# A nanobody against a helical face of FliT

The flagellar protein FliT poses a mixed chemical problem at this site. Its helices present a run of acidic side chains beside nonpolar ones, so a binder must cover hydrophobic surface while accommodating carboxylates that are costly to remove from water.

Target sequence: MANAVEQLQHTHSSLIDAVKAGDWQQVGELDRLCRDQVRQAMEDPQRDDQQVAVVLEDLSETYREVVALCQAVQGKLAEELQDLQRGRQGAKVYQMFR

Starting nanobody sequence: DVQLQESGGGLVQAGGSLRLSCAASGSISSLNSIGWWRQAPGKEREFVARIGFLGFTTLADSVKGRFTISIDSAENTLALQMNRLKPEDTAVYYCFATGSSPYWGQGTQVTVSS

The predicted pose of the binder on its target:
Amino acid sequence: MANAVEQLQHTHSSLIDAVKAGDWQQVGELDRLCRDQVRQAMEDPQRDDQQVAVVLEDLSETYREVVALCQAVQGKLAEELQDLQRGRQGAKVYQMFR
Amino acid sequence: DVQLQESGGGLVQAGGSLRLSCAASGSISSLNSIGWWRQAPGKEREFVARIGFLGFTTLADSVKGRFTISIDSAENTLALQMNRLKPEDTAVYYCFATGSSPYWGQGTQVTVSS
């Protein structure tokens, strides 16, 4: 049976696969599982603290990438909505001067 | 399984530069992440730099602006360019990668004299 750190490493790899596939529902489910497994690894009195630190740092950097990706997508949508609104305002002004 | 081999370590004066290389036995593009950790005498291993699965680079605060991490896909190698080296950068530098499991190199010694 895999220990908590090994389970976390497996879940981490699955999370990356889900992000690559664009399966955001699965990403959400794997995120919740990761958080639970981090707690289990931290609560394990037999843990190798150095191994846990390495795995947690690696996981943390992956989350940083995922957050940055999500923020970039949100920003692009906001820019597209602003451009549509500016086009609508431009069209309104143009209509007034006809 | 992936094997990692570091090279490029050595002795350098403070303010100098070194370039570390890490050769991988399998394709680096198939890994989830690849990067560098270091361990100074009497200390725990500490994170240095990483390229993640989306290609984002992350550097530890202590090395930002001085170190650059890159992948040469044609040579299937990871590089760490270390500039403006300080005595505090003295450590064994380990190549580290993850895929389905973690992989570590054997380490290469970097010594920065004052």

All structures and binding effects here come from computation rather than measurement. Each mutant is made from, and compared with, the best design so far, called the template. Numbering is sequential along each chain and follows no antibody scheme. FliT residues are marked "target", and all others belong to the nanobody.

## The CDR3 and CDR1 edges

Consider S100→T, which is predicted to leave binding about the same. Serine at this CDR3 position only grazes target S13, and threonine, despite its added methyl group, does no more. The template is unchanged.

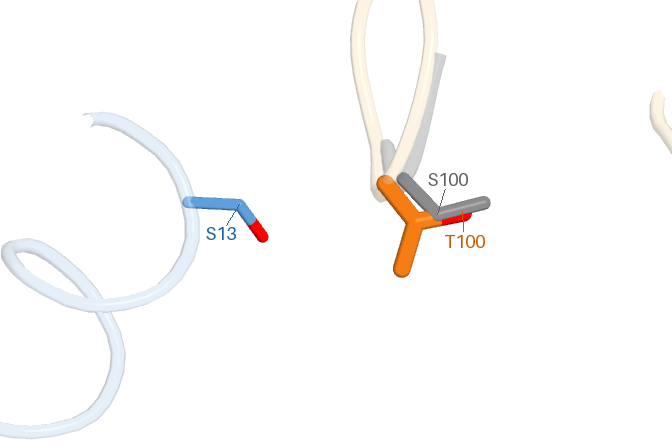
S100→T beside target S13, with the old side chain in gray, the new one in orange and the target in blue. Here and below, any dashes link polar atoms that lie close in one sampled model; the text counts only contacts that most of the models share.

Let us turn to S29→D. It makes no clear difference to modelled binding. Neither residue holds a lasting contact from this CDR1 position, so the new charge probably faces solvent. S29 stays.

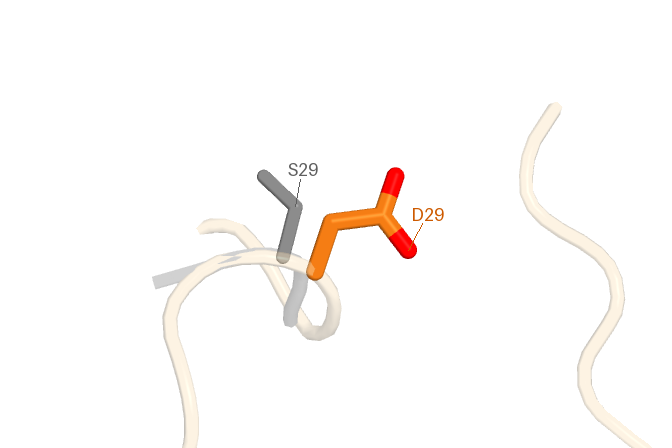
S29→D, with no target residue near enough to be drawn.

## CDR2 and its neighbors along the acidic face

R50→Q + F96→G greatly weakens predicted binding. In the template, R50 of CDR2 forms salt bridges with target D58 and E65, lies against target E61 and hydrogen bonds to target T62, while F96 of CDR3 covers target V54. The mutant, lacking both the charge and the ring, cannot be placed reliably and is discarded. The two effects cannot be separated.

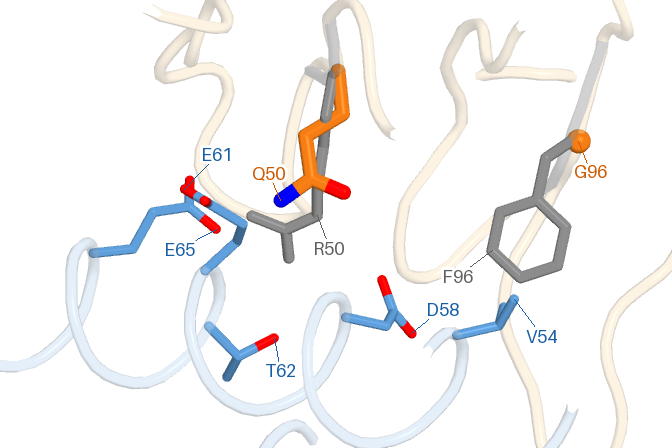
R50→Q + F96→G laid onto the template's pose, with target V54, D58, E61, T62 and E65.

The thing to know about T58→Y is that it sharply weakens the computed interaction. T58 in CDR2 rests against target E61 and hydrogen bonds to it, whereas the mutant has no well-defined binding mode. Tyrosine carries its hydroxyl much farther from the backbone, on a ring that may not fit. The template stands.

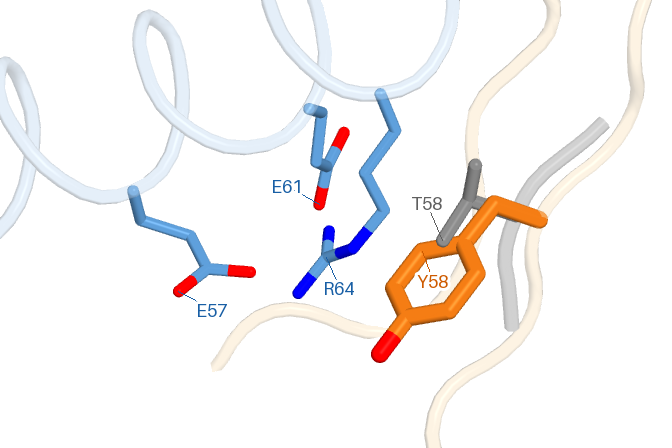
T58→Y with target E57, E61 and R64.

For the G52→Y mutant, predicted affinity falls far below the template's. G52 in CDR2 only brushes target E65, but glycine can occupy spaces and backbone shapes closed to other residues. No dependable complex emerges with tyrosine, so crowding remains an inference. Glycine is kept.

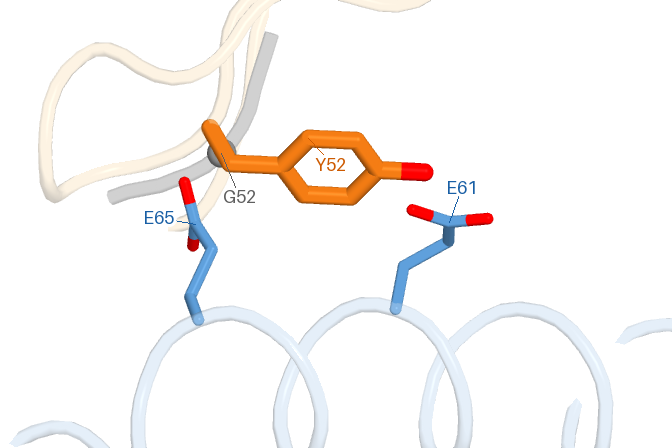
G52→Y with target E61 and E65.

Consider G52→K + T98→V, which is expected to worsen binding severely. Lysine might seem suited to nearby target E65, but it adds a long side chain where there was none. Valine lacks the hydroxyl with which T98 in CDR3 can bond to target D58. The mutant's placement is uncertain, either mutation could be responsible, and neither is retained.

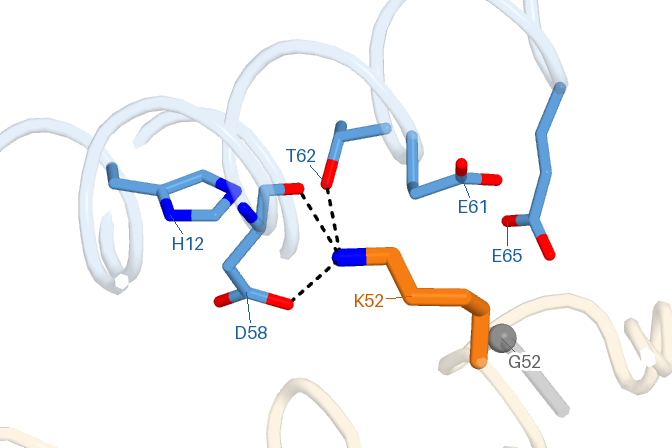
G52→K with target H12, D58, E61, T62 and E65.

Let us turn to L54→F + F96→T. It hurts modelled binding badly. In CDR2, F54 keeps leucine's backbone hydrogen bond to target E65 and its packing against target E65 and L69, and also reaches target I16 and V19. However, T96 loses touch with target V54, and the nanobody shifts. R50 trades its bond to target T62 for a salt bridge with target E61, and F53 leaves target V19 and T62. The new ring may displace its neighbor, although its effect is not isolated. The pair is dropped.

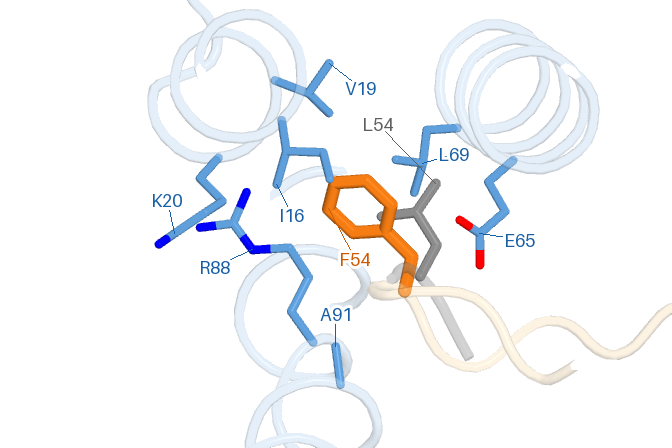
L54→F, with the old binder laid onto the new pose, near target I16, V19, K20, E65 and L69.

F56→M strengthens predicted binding. Both residues at this CDR2 position lie against target E65 and A68 and make a backbone hydrogen bond to target E65, so the contacts do not explain the gain. Flexible methionine may simply follow the helix surface better than a rigid ring. This mutant becomes the template.

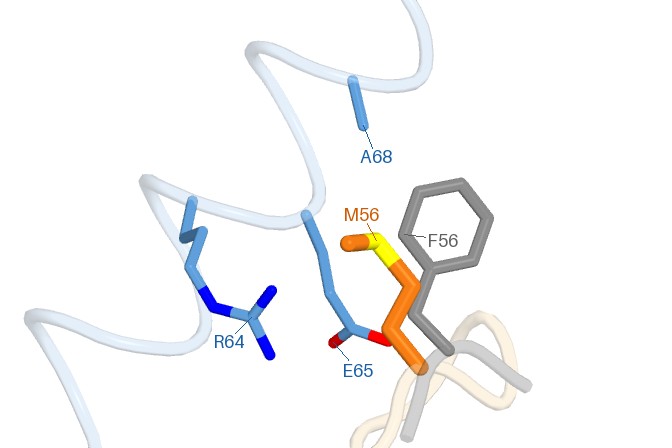
F56→M with target R64, E65 and A68.

The thing to know about S33→Y + F53→L is that it greatly weakens the modelled interaction. In the template, S33 of CDR1 hydrogen bonds to target D58, and F53 of CDR2 sits among target I16, V19, K20, T62, E65 and V66. The mutant yields no trustworthy arrangement. Added bulk at the first position or lost packing at the second could account for this, and both mutations are set aside.

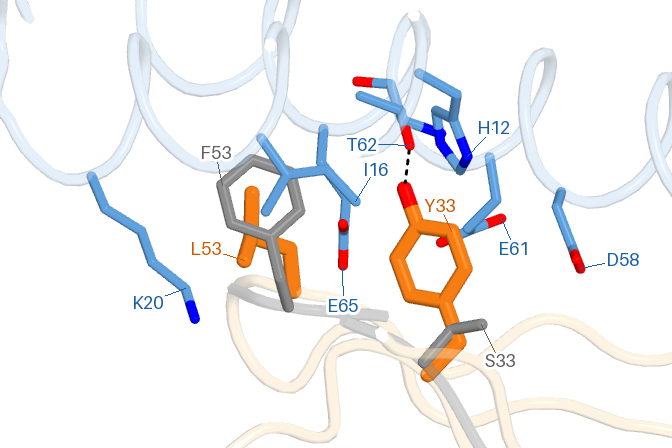
S33→Y + F53→L with target H12, I16, K20, D58, E61, T62 and E65.

For the T58→S + G99→L mutant, computed affinity rises. S58 keeps the hydrogen bond to target E61 with less packing, while L99 in CDR3 exchanges glycine's backbone bond to target S13 for a glancing contact. Elsewhere, R50 recovers a salt bridge with target E65, F53 leaves target T62, and T98 loses its bond to target D58. These mixed changes single out neither mutation, and both enter the template.

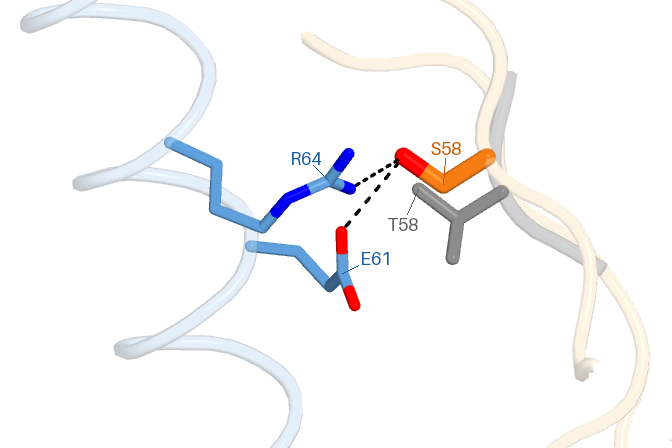
T58→S with target E61 and R64.

## The rim and center of the site

Consider S100→T on this newer template, where it is predicted to leave binding much as it is. Serine skims target Q9 and S13, and threonine adds only an equally faint contact with target H10. It is not adopted.

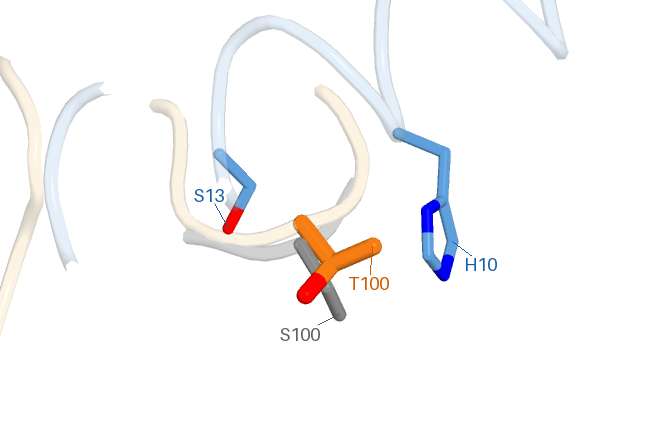
S100→T with target H10 and S13.

Let us turn to F53→L + T98→Q. It hurts predicted binding severely. The ring seated against target I16, V19, K20, E65 and V66 is removed, and a longer side chain replaces T98, which here only grazes target D58. No reliable complex results, and the pair is rejected. A second poor result involving F53→L suggests that the ring matters, without proving it.

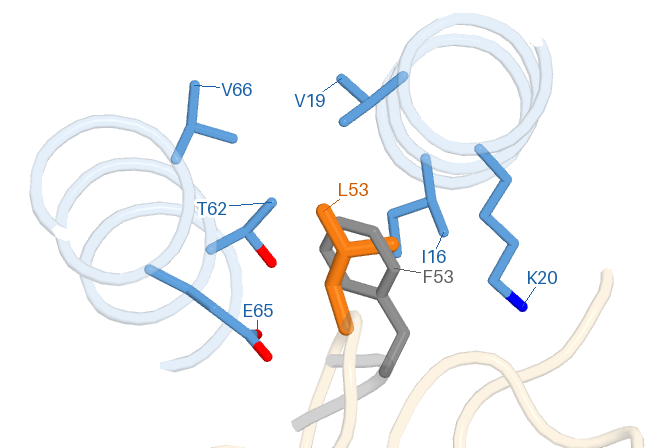
F53→L with target I16, V19, K20, T62, E65 and V66.

G52→H greatly weakens computed binding. Where glycine hardly meets target E65, histidine presses against target D58, E61, T62 and E65 and hydrogen bonds to target T62. R50 gives up its bonds to target T62 and E65 and pairs with target E57, while F53 swaps packing against target E65 for target T62. Histidine appears to gain contacts at its neighbors' expense, consistent with the results for tyrosine and lysine. G52 remains.

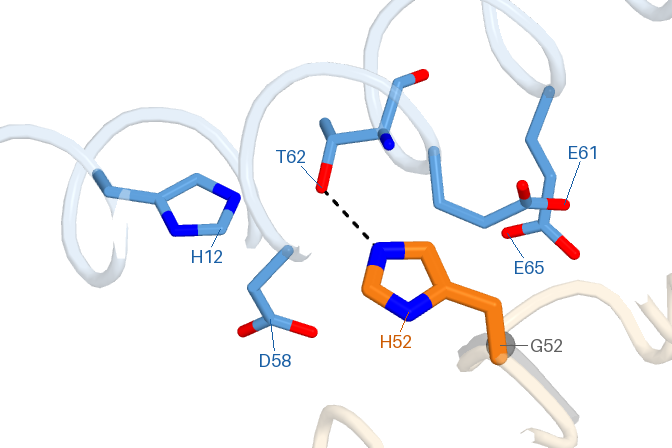
G52→H with target H12, D58, E61, T62 and E65.

The thing to know about R50→N is that it leaves the predicted interaction about level. Asparagine still touches target E61 but forfeits the salt bridges with target D58 and E65 and the hydrogen bond to target T62. The contacts do not explain this tolerance, though the salt bridges may only just repay the cost of shedding water. Lost charge alone therefore seems unlikely to explain R50→Q + F96→G. The template keeps arginine.

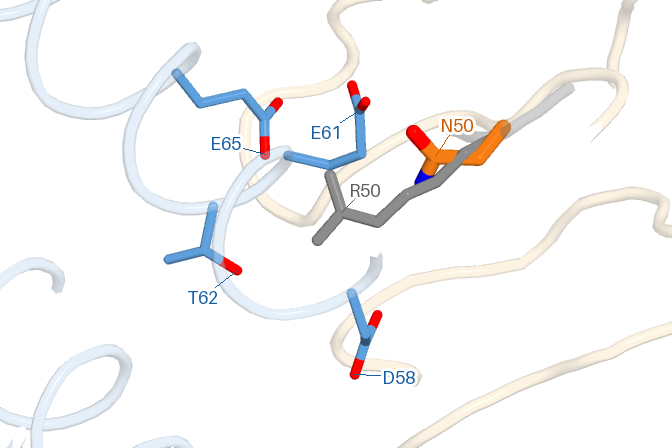
R50→N with target D58, E61, T62 and E65.

## CDR3 and the nonpolar patches

For the S100→A mutant, expected affinity stays level. Alanine brushes target Q9 and S13 as serine does, suggesting that the hydroxyl contributes little. T98 regains its hydrogen bond to target D58 without evident benefit, and the template is unchanged.

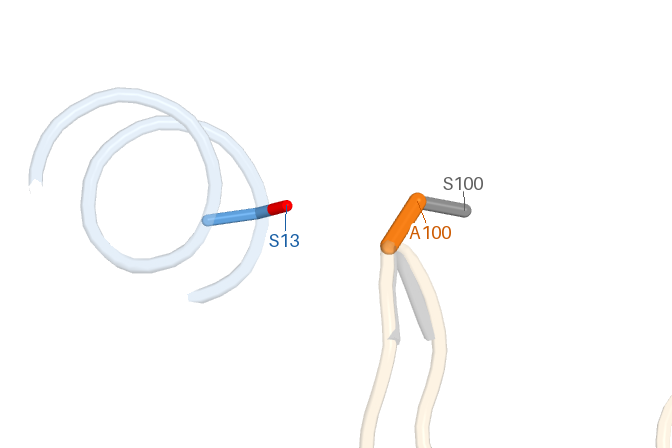
S100→A with target S13.

Consider P102→D, which has little effect on modelled binding. Proline in CDR3 leans on target Q9, and aspartate replaces that packing with a hydrogen bond. Because water competes for such bonds, the exchange may be roughly even. It is not carried forward.

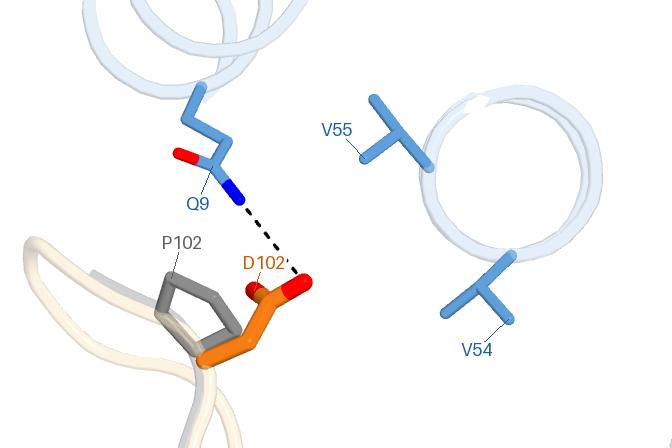
P102→D with target Q9, V54 and V55.

Let us turn to S100→R. It does not appreciably change predicted binding. Despite its length and charge, arginine makes the same marginal contacts with target Q9 and S13 as serine, as would be expected at an exposed position. S100 stays.

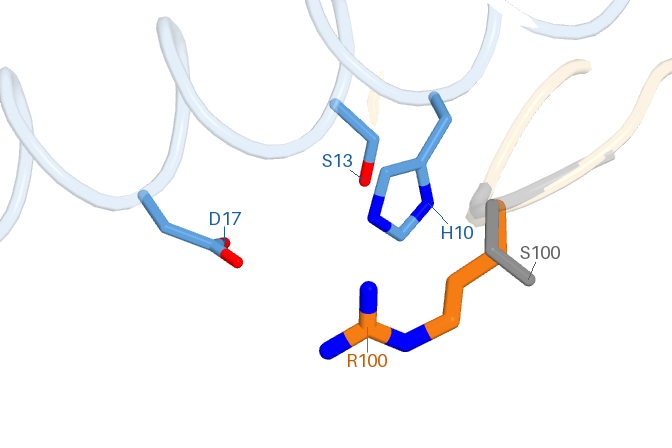
S100→R with target H10, S13 and D17.

P102→V strengthens computed binding. Valine, like proline, rests against target Q9. L99 gains a backbone hydrogen bond to target Q9, T98 bonds again to target D58, and F96 loses its packing against target V54. Neither proline removal nor the T98 bond seems sufficient, given P102→D and S100→A. A branched nonpolar residue may instead preserve local packing while letting the loop resettle. V102 joins the template.

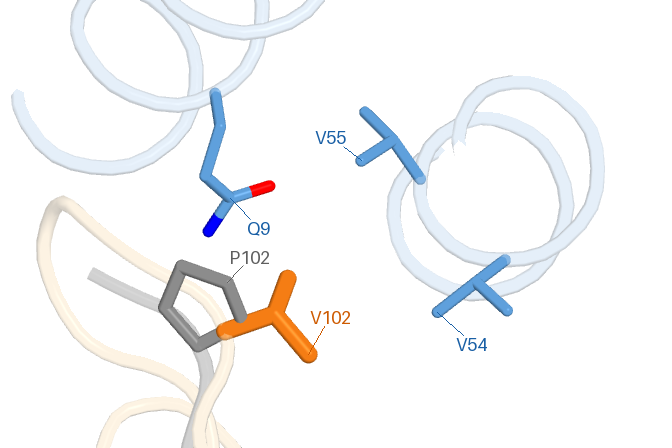
P102→V with target Q9, V54 and V55.

The thing to know about F53→L + F96→L is that it sharply weakens the predicted interaction. L53 retains target I16 and the backbone bond to target E65 and picks up target T62, but it no longer packs against target V19, K20, E65 or V66. L96 reaches target V54, whereas F96 only grazes target D58. R50 turns from target T62 and E65 toward target E57, and V102 leaves target Q9. An underfilled site around position 53 is a plausible cause, though neither mutation is tested alone. The pair is rejected.

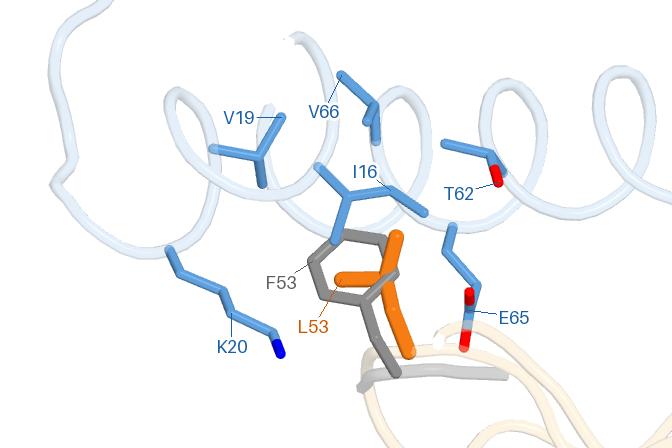
F53→L with target I16, V19, K20, T62, E65 and V66.

## The whole interface

The best design carries F56→M + T58→S + G99→L + P102→V and is predicted to bind far better than the starting nanobody.

Final sequence: DVQLQESGGGLVQAGGSLRLSCAASGSISSLNSIGWWRQAPGKEREFVARIGFLGMTSLADSVKGRFTISIDSAENTLALQMNRLKPEDTAVYYCFATLSSVYWGQGTQVTVSS

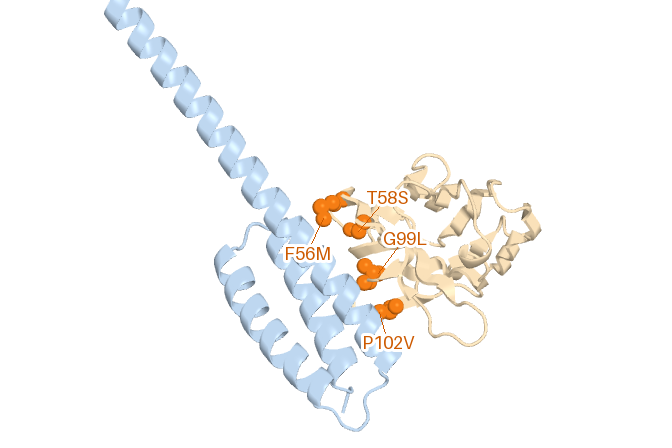
The final complex, with the target in pale blue, the nanobody in pale orange and the side chains that differ from the start as orange spheres.

The predictions favor a CDR2 that lies close against the helices, with the backbone of residues 53 to 56 hydrogen bonding to target E65. Around it, they favor aromatic F53 against target I16, V19, K20 and V66, leucine at 54 against target L69, and flexible methionine at 56 beside target R64 and E65. Small hydroxyl residues meet the acidic face: S33 and T98 bond to target D58, and S58 to target E61. R50 supplies salt bridges, although asparagine scores about as well. Framework residues W37, F47 and W104, never varied, cover target V54 and E57. Near target Q9, valine is favored at 102, while position 100 tolerates every substitution tried.

The predictions disfavor bulky replacements for G52 and tyrosine at 58. They also disfavor every mutant that replaces F53 or F96, though that evidence comes entirely from paired mutations. Overall, they favor modest changes around an intact CDR2 core over larger side chains that add contacts while displacing their neighbors.